# Fitting a nanobody to a GreA/GreB domain

This site posed a problem of mixed chemistry: methionines, isoleucines and prolines shared a surface with arginines and an aspartate. A binder had to cover the greasy groups without stranding the charges away from water. The target was a transcription elongation factor GreA/GreB C-terminal domain-containing protein from Cytophagales, and the binder was a nanobody.

Target sequence: MKGEANQVLLSEEDHRLLTALTENVSAQGNQQEMTLSYEISRAKVLPNDKMPSGAVRLNSQVKVKDLDSNREMQITIVLPQFADVKQNKISVLTPMGSALIGLSEGNKIAWKMPAGIRNLEVLEVTYLGE

Starting nanobody: QVQLQESGGGLVQAGGSLRLSCAGSGRTGSILEMAWFRQAPGKEREFVSSILIIFDSAVYRDSVKGRFTIARDNAANAVYLQMNSLKPEDTAVYYCAAVLYENDRFYWGQGTQVTVSS

This is the structural model for those sequences.
Amino acid sequence: MKGEANQVLLSEEDHRLLTALTENVSAQGNQQEMTLSYEISRAKVLPNDKMPSGAVRLNSQVKVKDLDSNREMQITIVLPQFADVKQNKISVLTPMGSALIGLSEGNKIAWKMPAGIRNLEVLEVTYLGE
Amino acid sequence: QVQLQESGGGLVQAGGSLRLSCAGSGRTGSILEMAWFRQAPGKEREFVSSILIIFDSAVYRDSVKGRFTIARDNAANAVYLQMNSLKPEDTAVYYCAAVLYENDRFYWGQGTQVTVSS
Repeated sequence: MKGEANQVLLSEEDHRLLTALTENVSAQGNQQEMTLSYEISRAKVLPNDKMPSGAVRLNSQVKVKDLDSNREMQITIVLPQFADVKQNKISVLTPMGSALIGLSEGNKIAWKMPAGIRNLEVLEVTYLGE
Repeated sequence: QVQLQESGGGLVQAGGSLRLSCAGSGRTGSILEMAWFRQAPGKEREFVSSILIIFDSAVYRDSVKGRFTIARDNAANAVYLQMNSLKPEDTAVYYCAAVLYENDRFYWGQGTQVTVSS
């Protein structure tokens, strides 16, 4: 869960793409995809051109702070087929990617994933385009 | 795409220590996060600890905080779980797991038995 105080914002395109990604989750399947599917279903969906500049979208470059270590890192959240270690492009289906998608600059989250709880802060978001 | 092999399990007296290793092979450069889980007989597999590689940041289940330490071996694309002050309730098969940049599936090792006798 991304915390009930954080509003999840998705563009129409991201909502469509993420819905398709999570659509085949079985009842005993990937627990993370089931949790992401719930977050998608409650998201506020906006037209692509109405998305705030600070919202984390597919193909957003995100400066993230790990609140447990105080380290900062820049990552890009992408569909699985575009993941690339050299460019720090991580799949939205990873625990970290799922925790961040739909958040906005300044959001803090204690995201509970199968691999553990992560305490993260979204510092800056740059949308790189569709 | 990644294969994981645990080692270092065994029999130890309560209060003792063990160090588990998890060595990866294959596409280890794509590992985003490594984790330890454990499963006692008749119980569900439970999270123990993980390390998020890009931040070198570790998290722990509450019952092992202060006793267990997860750390990377930079030279070997491996992680360790140092287990101190072991208790009989730590008895379980310990599994290593990895998450890659491109997906959320866990790649699992075969497990290593840890038995803590009183």

Every structure and every effect on binding came from computation, and none was measured. Numbering ran sequentially along each chain, without an antibody scheme.

A script made substitutions in the incumbent, the best design so far. Residues below belong to the binder unless assigned to the target.

## Trial 1: p.Ser30Arg and p.Phe55Gln

Ser30 in CDR1 grazed target Val85, while Phe55 in CDR2 lay against a target patch including Val64, Arg71, Met73 and Met96. The model said that substituting arginine and glutamine weakened the interface. No reliable pose emerged, but polar glutamine may have suited the methionines poorly.

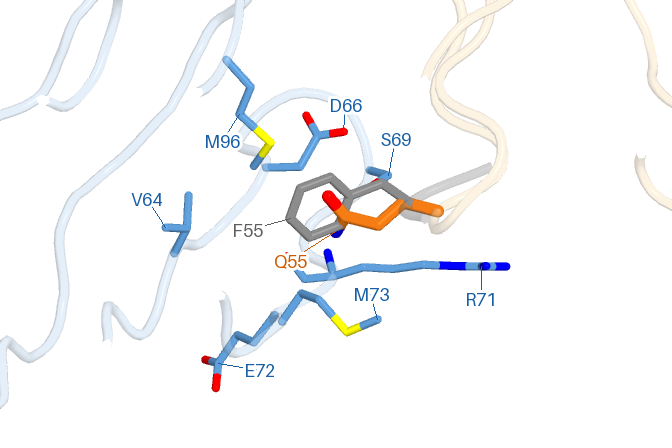
The p.Phe55Gln variant is overlaid on the earlier pose near target Val64, Met73 and Met96, with the old side chain gray, the new orange and target residues blue. Throughout, dashed lines are the polar contacts of just the one model drawn; a bond that most other predictions lack is treated as absent in the text.

## Trial 2: p.Glu33Ala and p.Asp104Ser

Binder Glu33 in CDR1 formed a salt bridge with target Arg118, and Asp104 in CDR3 brushed the target's Glu33 and Leu93. What these substitutions did, basically, was sharply reduce predicted binding. The variant could not be placed confidently. Losing the salt bridge was a plausible cause, though neither change was tested alone.

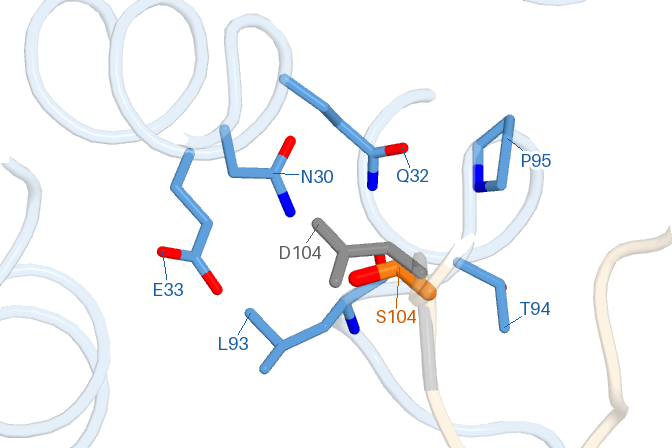
The p.Asp104Ser substitution is laid onto the earlier pose beside target Asn30, Glu33 and Leu93.

## Trial 3: p.Phe55Leu, p.Ser57Tyr and p.Phe106Leu

Phe55 covered the methionine patch, Ser57 in CDR2 hydrogen-bonded to target Asp66 and Arg118, and Phe106 in CDR3 rested on target Pro114 and Ala115. The computed outcome was a greatly destabilized complex. With the pose uncertain, contacts could not apportion the loss.

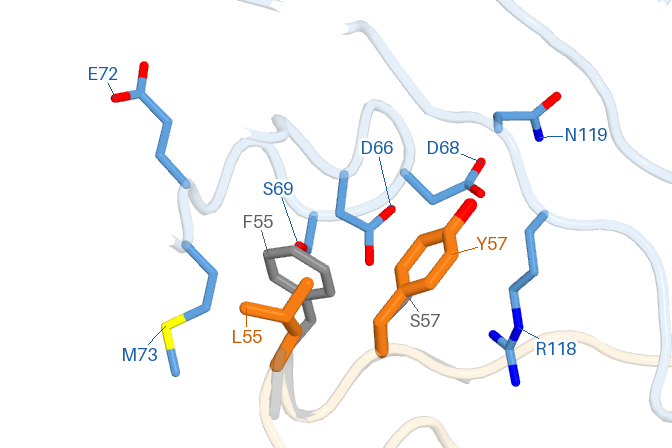
The p.Phe55Leu and p.Ser57Tyr substitutions are overlaid on the earlier pose near target Asp66, Met73 and Arg118.

## Trial 4: p.Leu52Arg and p.Phe106Ile

Leu52 in CDR2 leaned on target Arg118, and Phe106 on target Pro114 and Ala115. This pair was flagged for a large predicted affinity loss. No dependable pose resulted, although one arginine beside another might well have been repelled.

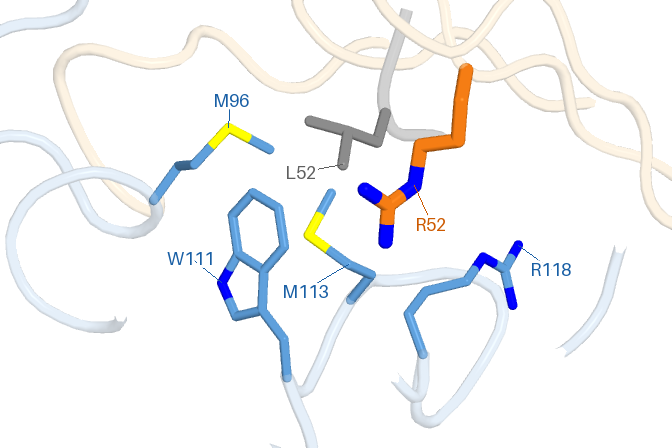
The p.Leu52Arg substitution appears with target Met96, Trp111, Met113 and Arg118.

## Trial 5: p.Gly29Met, p.Ile54Val and p.Phe55Asp

Gly29 in CDR1 skimmed target Val85, while Ile54 and Phe55 both touched target Met73 and Met96. The variant was predicted to be a much weaker binder than the incumbent. Its placement was unresolved, but trading a ring for a carboxylate beside methionines and target Asp66 was probably costly.

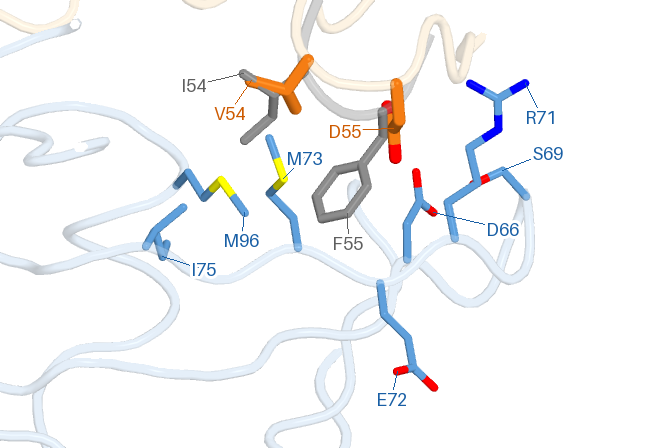
The p.Phe55Asp and p.Ile54Val substitutions are laid onto the earlier pose near target Asp66, Met73 and Met96.

## Trial 6: p.Glu33Ala and p.Ser50Thr

Both original residues engaged target Arg118, Glu33 by a salt bridge and Ser50, in CDR2, by a hydrogen bond. The model said the substitutions severely weakened the interface, and it settled on no pose. The echo of trial 2 suggested that this arginine needed its acidic partner.

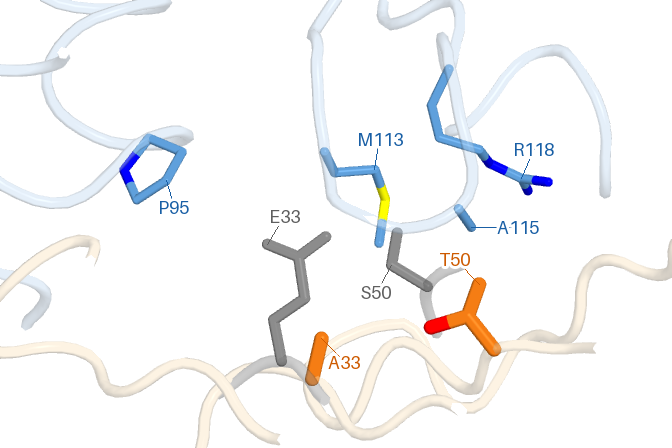
The p.Glu33Ala and p.Ser50Thr substitutions appear with target Pro95, Met113 and Arg118.

## Trial 7: p.Ser57Asp, p.Ala58Thr and p.Asp104Ser

Ser57 hydrogen-bonded to target Asp66 and Arg118, neighboring Ala58 had no lasting contact, and Asp104 just reached target Glu33 and Leu93. What the trio did was boost predicted binding, and it replaced the starting design as the incumbent.

Asp57 made a salt bridge with target Arg118 and a hydrogen bond with target Ser69, perhaps offsetting the like charge of nearby target Asp66. Ser104 hydrogen-bonded to target Asn30 and Glu33, where an acid may have been unwelcome. Thr58 still made no steady contact. No substitution could be credited alone.

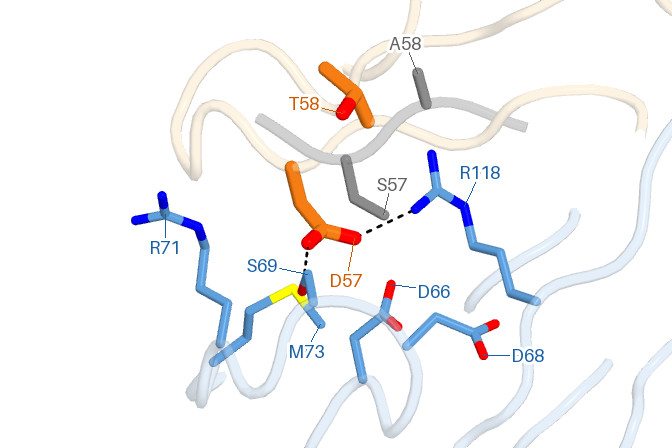
The p.Ser57Asp and p.Ala58Thr substitutions appear with target Asp66, Ser69, Arg71 and Arg118.

## Trial 8: p.Leu52Asn and p.Tyr101Leu

Leu52 lay against target Arg118. Tyr101 in CDR3 touched target Val85, Asn88, Lys89 and Ile90, and paired its backbone with that of target Ser91. The modelled outcome was a strongly destabilized complex, without a trustworthy pose. As in trial 4, losing the nonpolar leucine beside the arginine may have contributed.

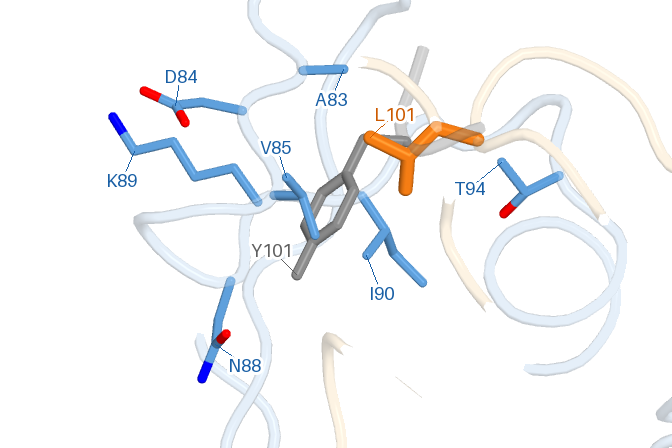
The p.Tyr101Leu substitution appears with target Val85, Asn88 and Ile90.

## Trial 9: p.Leu32Phe and p.Tyr101Gly

Leu32 in CDR1 contacted target Ile90 and Thr94, while Tyr101 shared that isoleucine and hydrogen-bonded to target Asn88 and Ser91. The pair was flagged for a predicted affinity gain, and both were carried forward.

Phe32 now met target Ile90 and Met96, and Gly101 kept the backbone bond to target Ser91. The tyrosine ring was apparently dispensable here, perhaps because the new ring covered some of the same nonpolar surface.

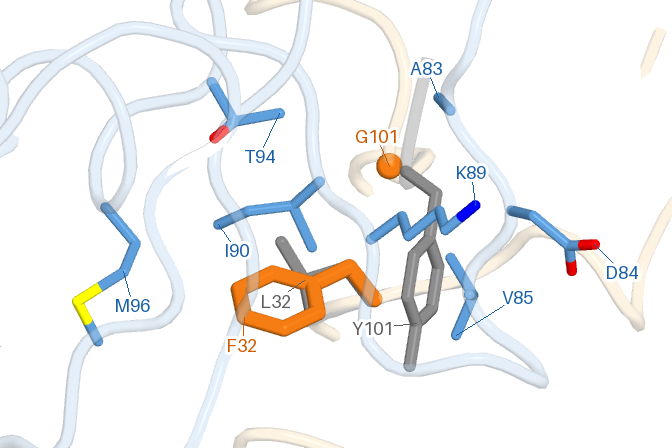
The p.Tyr101Gly and p.Leu32Phe substitutions appear with target Val85, Ile90, Thr94 and Met96.

## Trial 10: p.Phe32Leu, p.Ile54Leu and p.Asp57Ser

In this incumbent, Phe32 touched target Ile90 and Met96, Ile54 touched target Val85 and Asn88, and Asp57 formed salt bridges with target Arg71 and Arg118. The variant was a weaker predicted binder than the incumbent.

Leu32 exchanged target Met96 for Thr94, Leu54 lost target Asn88, and Ser57 offered hydrogen bonds in place of salt bridges. Poorer packing and lost charge pairing could both have mattered.

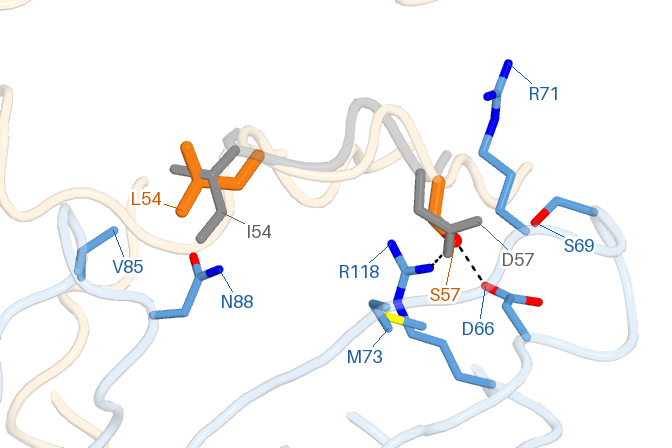
The p.Asp57Ser and p.Ile54Leu substitutions appear with target Arg71, Val85, Asn88 and Arg118.

## Trial 11: p.Ser30Asp and p.Val99Glu

Ser30 had only glancing contact with target Val85, as did Val99 in CDR3 with target Pro95. The model said these substitutions left the interface about as strong, so the incumbent stayed. Asp30 grazed target Val85 and Lys86, and Glu99 rested on target Pro95. Neither acid formed a salt bridge, which may explain the indifference.

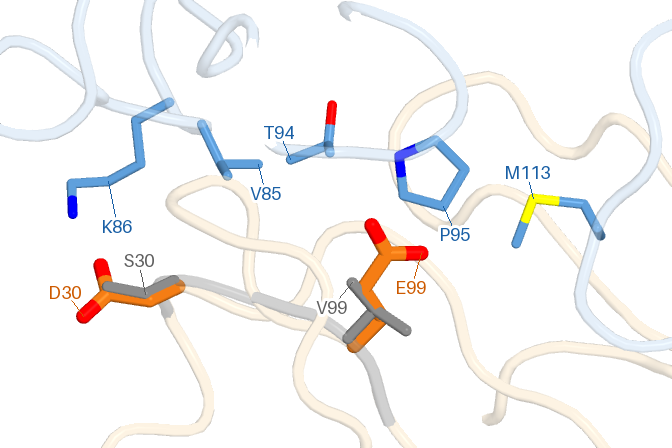
The p.Val99Glu and p.Ser30Asp substitutions appear with target Val85, Lys86 and Pro95.

## Trial 12: p.Leu52Glu and p.Asn103Thr

Leu52 flanked target Arg118, and Asn103 in CDR3 skirted target Ser91 and Leu93 through Pro95. What this pair did was cut predicted binding drastically, leaving no credible pose. Basic, neutral polar and acidic replacements for Leu52 had now all accompanied large losses, suggesting that nonpolar packing mattered more there than charge.

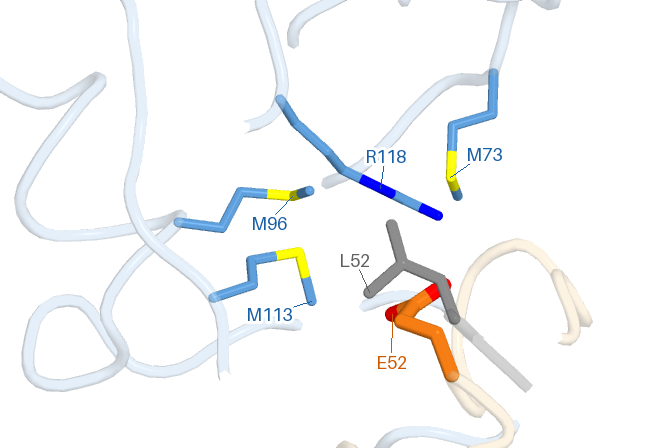
The p.Leu52Glu substitution appears with target Met73, Met96, Met113 and Arg118.

## Trial 13: p.Ser50Pro and p.Asp57Gly

Ser50 hydrogen-bonded to target Arg118, while Asp57 paired with target Arg71 and Arg118. The computed outcome was a far less stable complex. Its geometry was uncertain, but both substitutions removed groups that had held target Arg118, and proline may also have distorted the backbone.

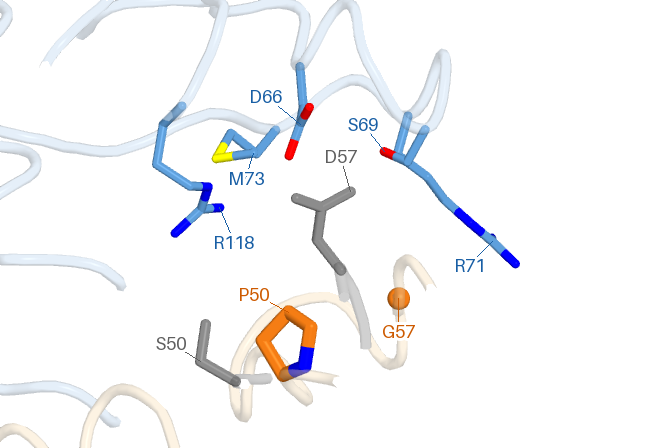
The p.Asp57Gly and p.Ser50Pro substitutions appear with target Ser69, Arg71 and Arg118.

## Trial 14: p.Asp56Glu and p.Phe106Leu

Asp56 in CDR2 scarcely reached target Arg71, and Phe106 sat on target Pro114. The flag here was a predicted affinity gain, and the variant became the incumbent. Glu56 and Leu106 kept their predecessors' contacts, while Asn103 settled against target Leu93. Such modest differences did not clearly explain the gain.

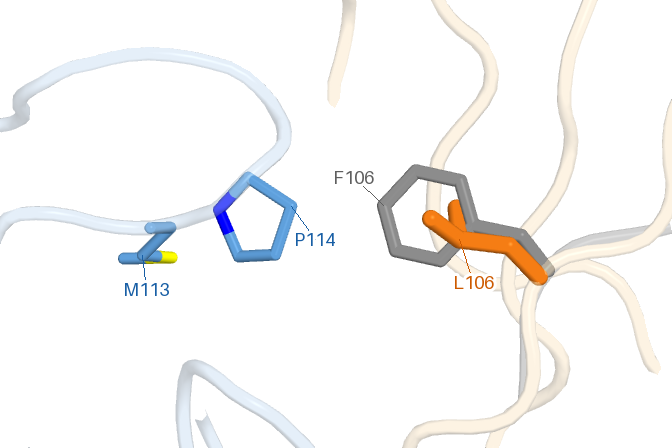
The p.Phe106Leu substitution appears with target Met113 and Pro114.

## Trial 15: p.Asp57Thr and p.Val59Glu

Asp57 held target Ser69, Arg71 and Arg118, and Val59 in CDR2 lay against the last of these. The variant was predicted to bind more weakly than the incumbent and was dropped.

Thr57 touched target Asp66 and Arg71 without salt bridges. Glu59 paired with target Arg118 but approached target Asp66 and Asp68, so the relocated charge apparently made a poor replacement.

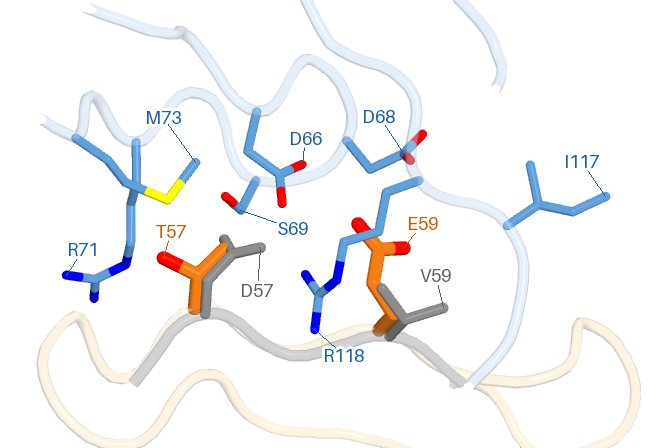
The p.Asp57Thr and p.Val59Glu substitutions appear with target Asp66, Asp68, Arg71 and Arg118.

## The final design and the target's preferences

The best design came from trial 14 and was predicted to bind far better than the start. It carried p.Leu32Phe, p.Asp56Glu, p.Ser57Asp, p.Ala58Thr, p.Tyr101Gly, p.Asp104Ser and p.Phe106Leu.

Final nanobody: QVQLQESGGGLVQAGGSLRLSCAGSGRTGSIFEMAWFRQAPGKEREFVSSILIIFEDTVYRDSVKGRFTIARDNAANAVYLQMNSLKPEDTAVYYCAAVLGENSRLYWGQGTQVTVSS

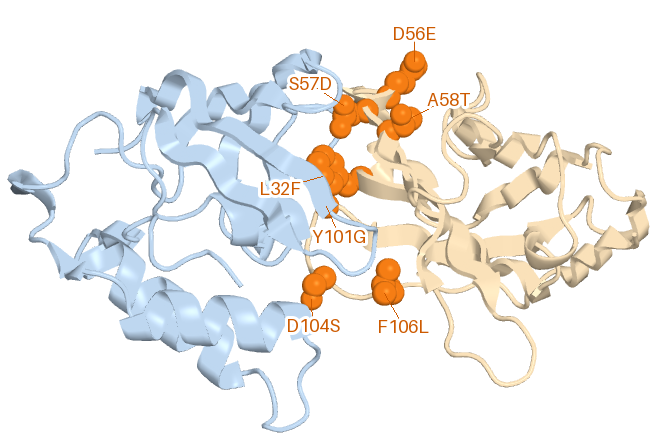
The final complex shows the target in pale blue and the binder in pale orange, with changed side chains as orange spheres.

Because substitutions always came in groups, preferences at single positions remained inferences. The predictions favored surrounding target Arg118 with acids at binder positions 33 and 57, a small hydroxyl at 50, and aliphatic side chains at 52 and 59. They favored aromatic rings at 32, against target Ile90 and Met96, and at 55, against target Met73 and Ile75. In CDR3, glycine at 101 sufficed alongside Phe32 for backbone pairing with target Ser91, a small neutral polar residue suited 104, and leucine at 106 covered target Pro114.

The predictions disfavored polar or charged residues at 52 and 55, moving the acid from 57 to 59, and stripping target Arg118 of its partners.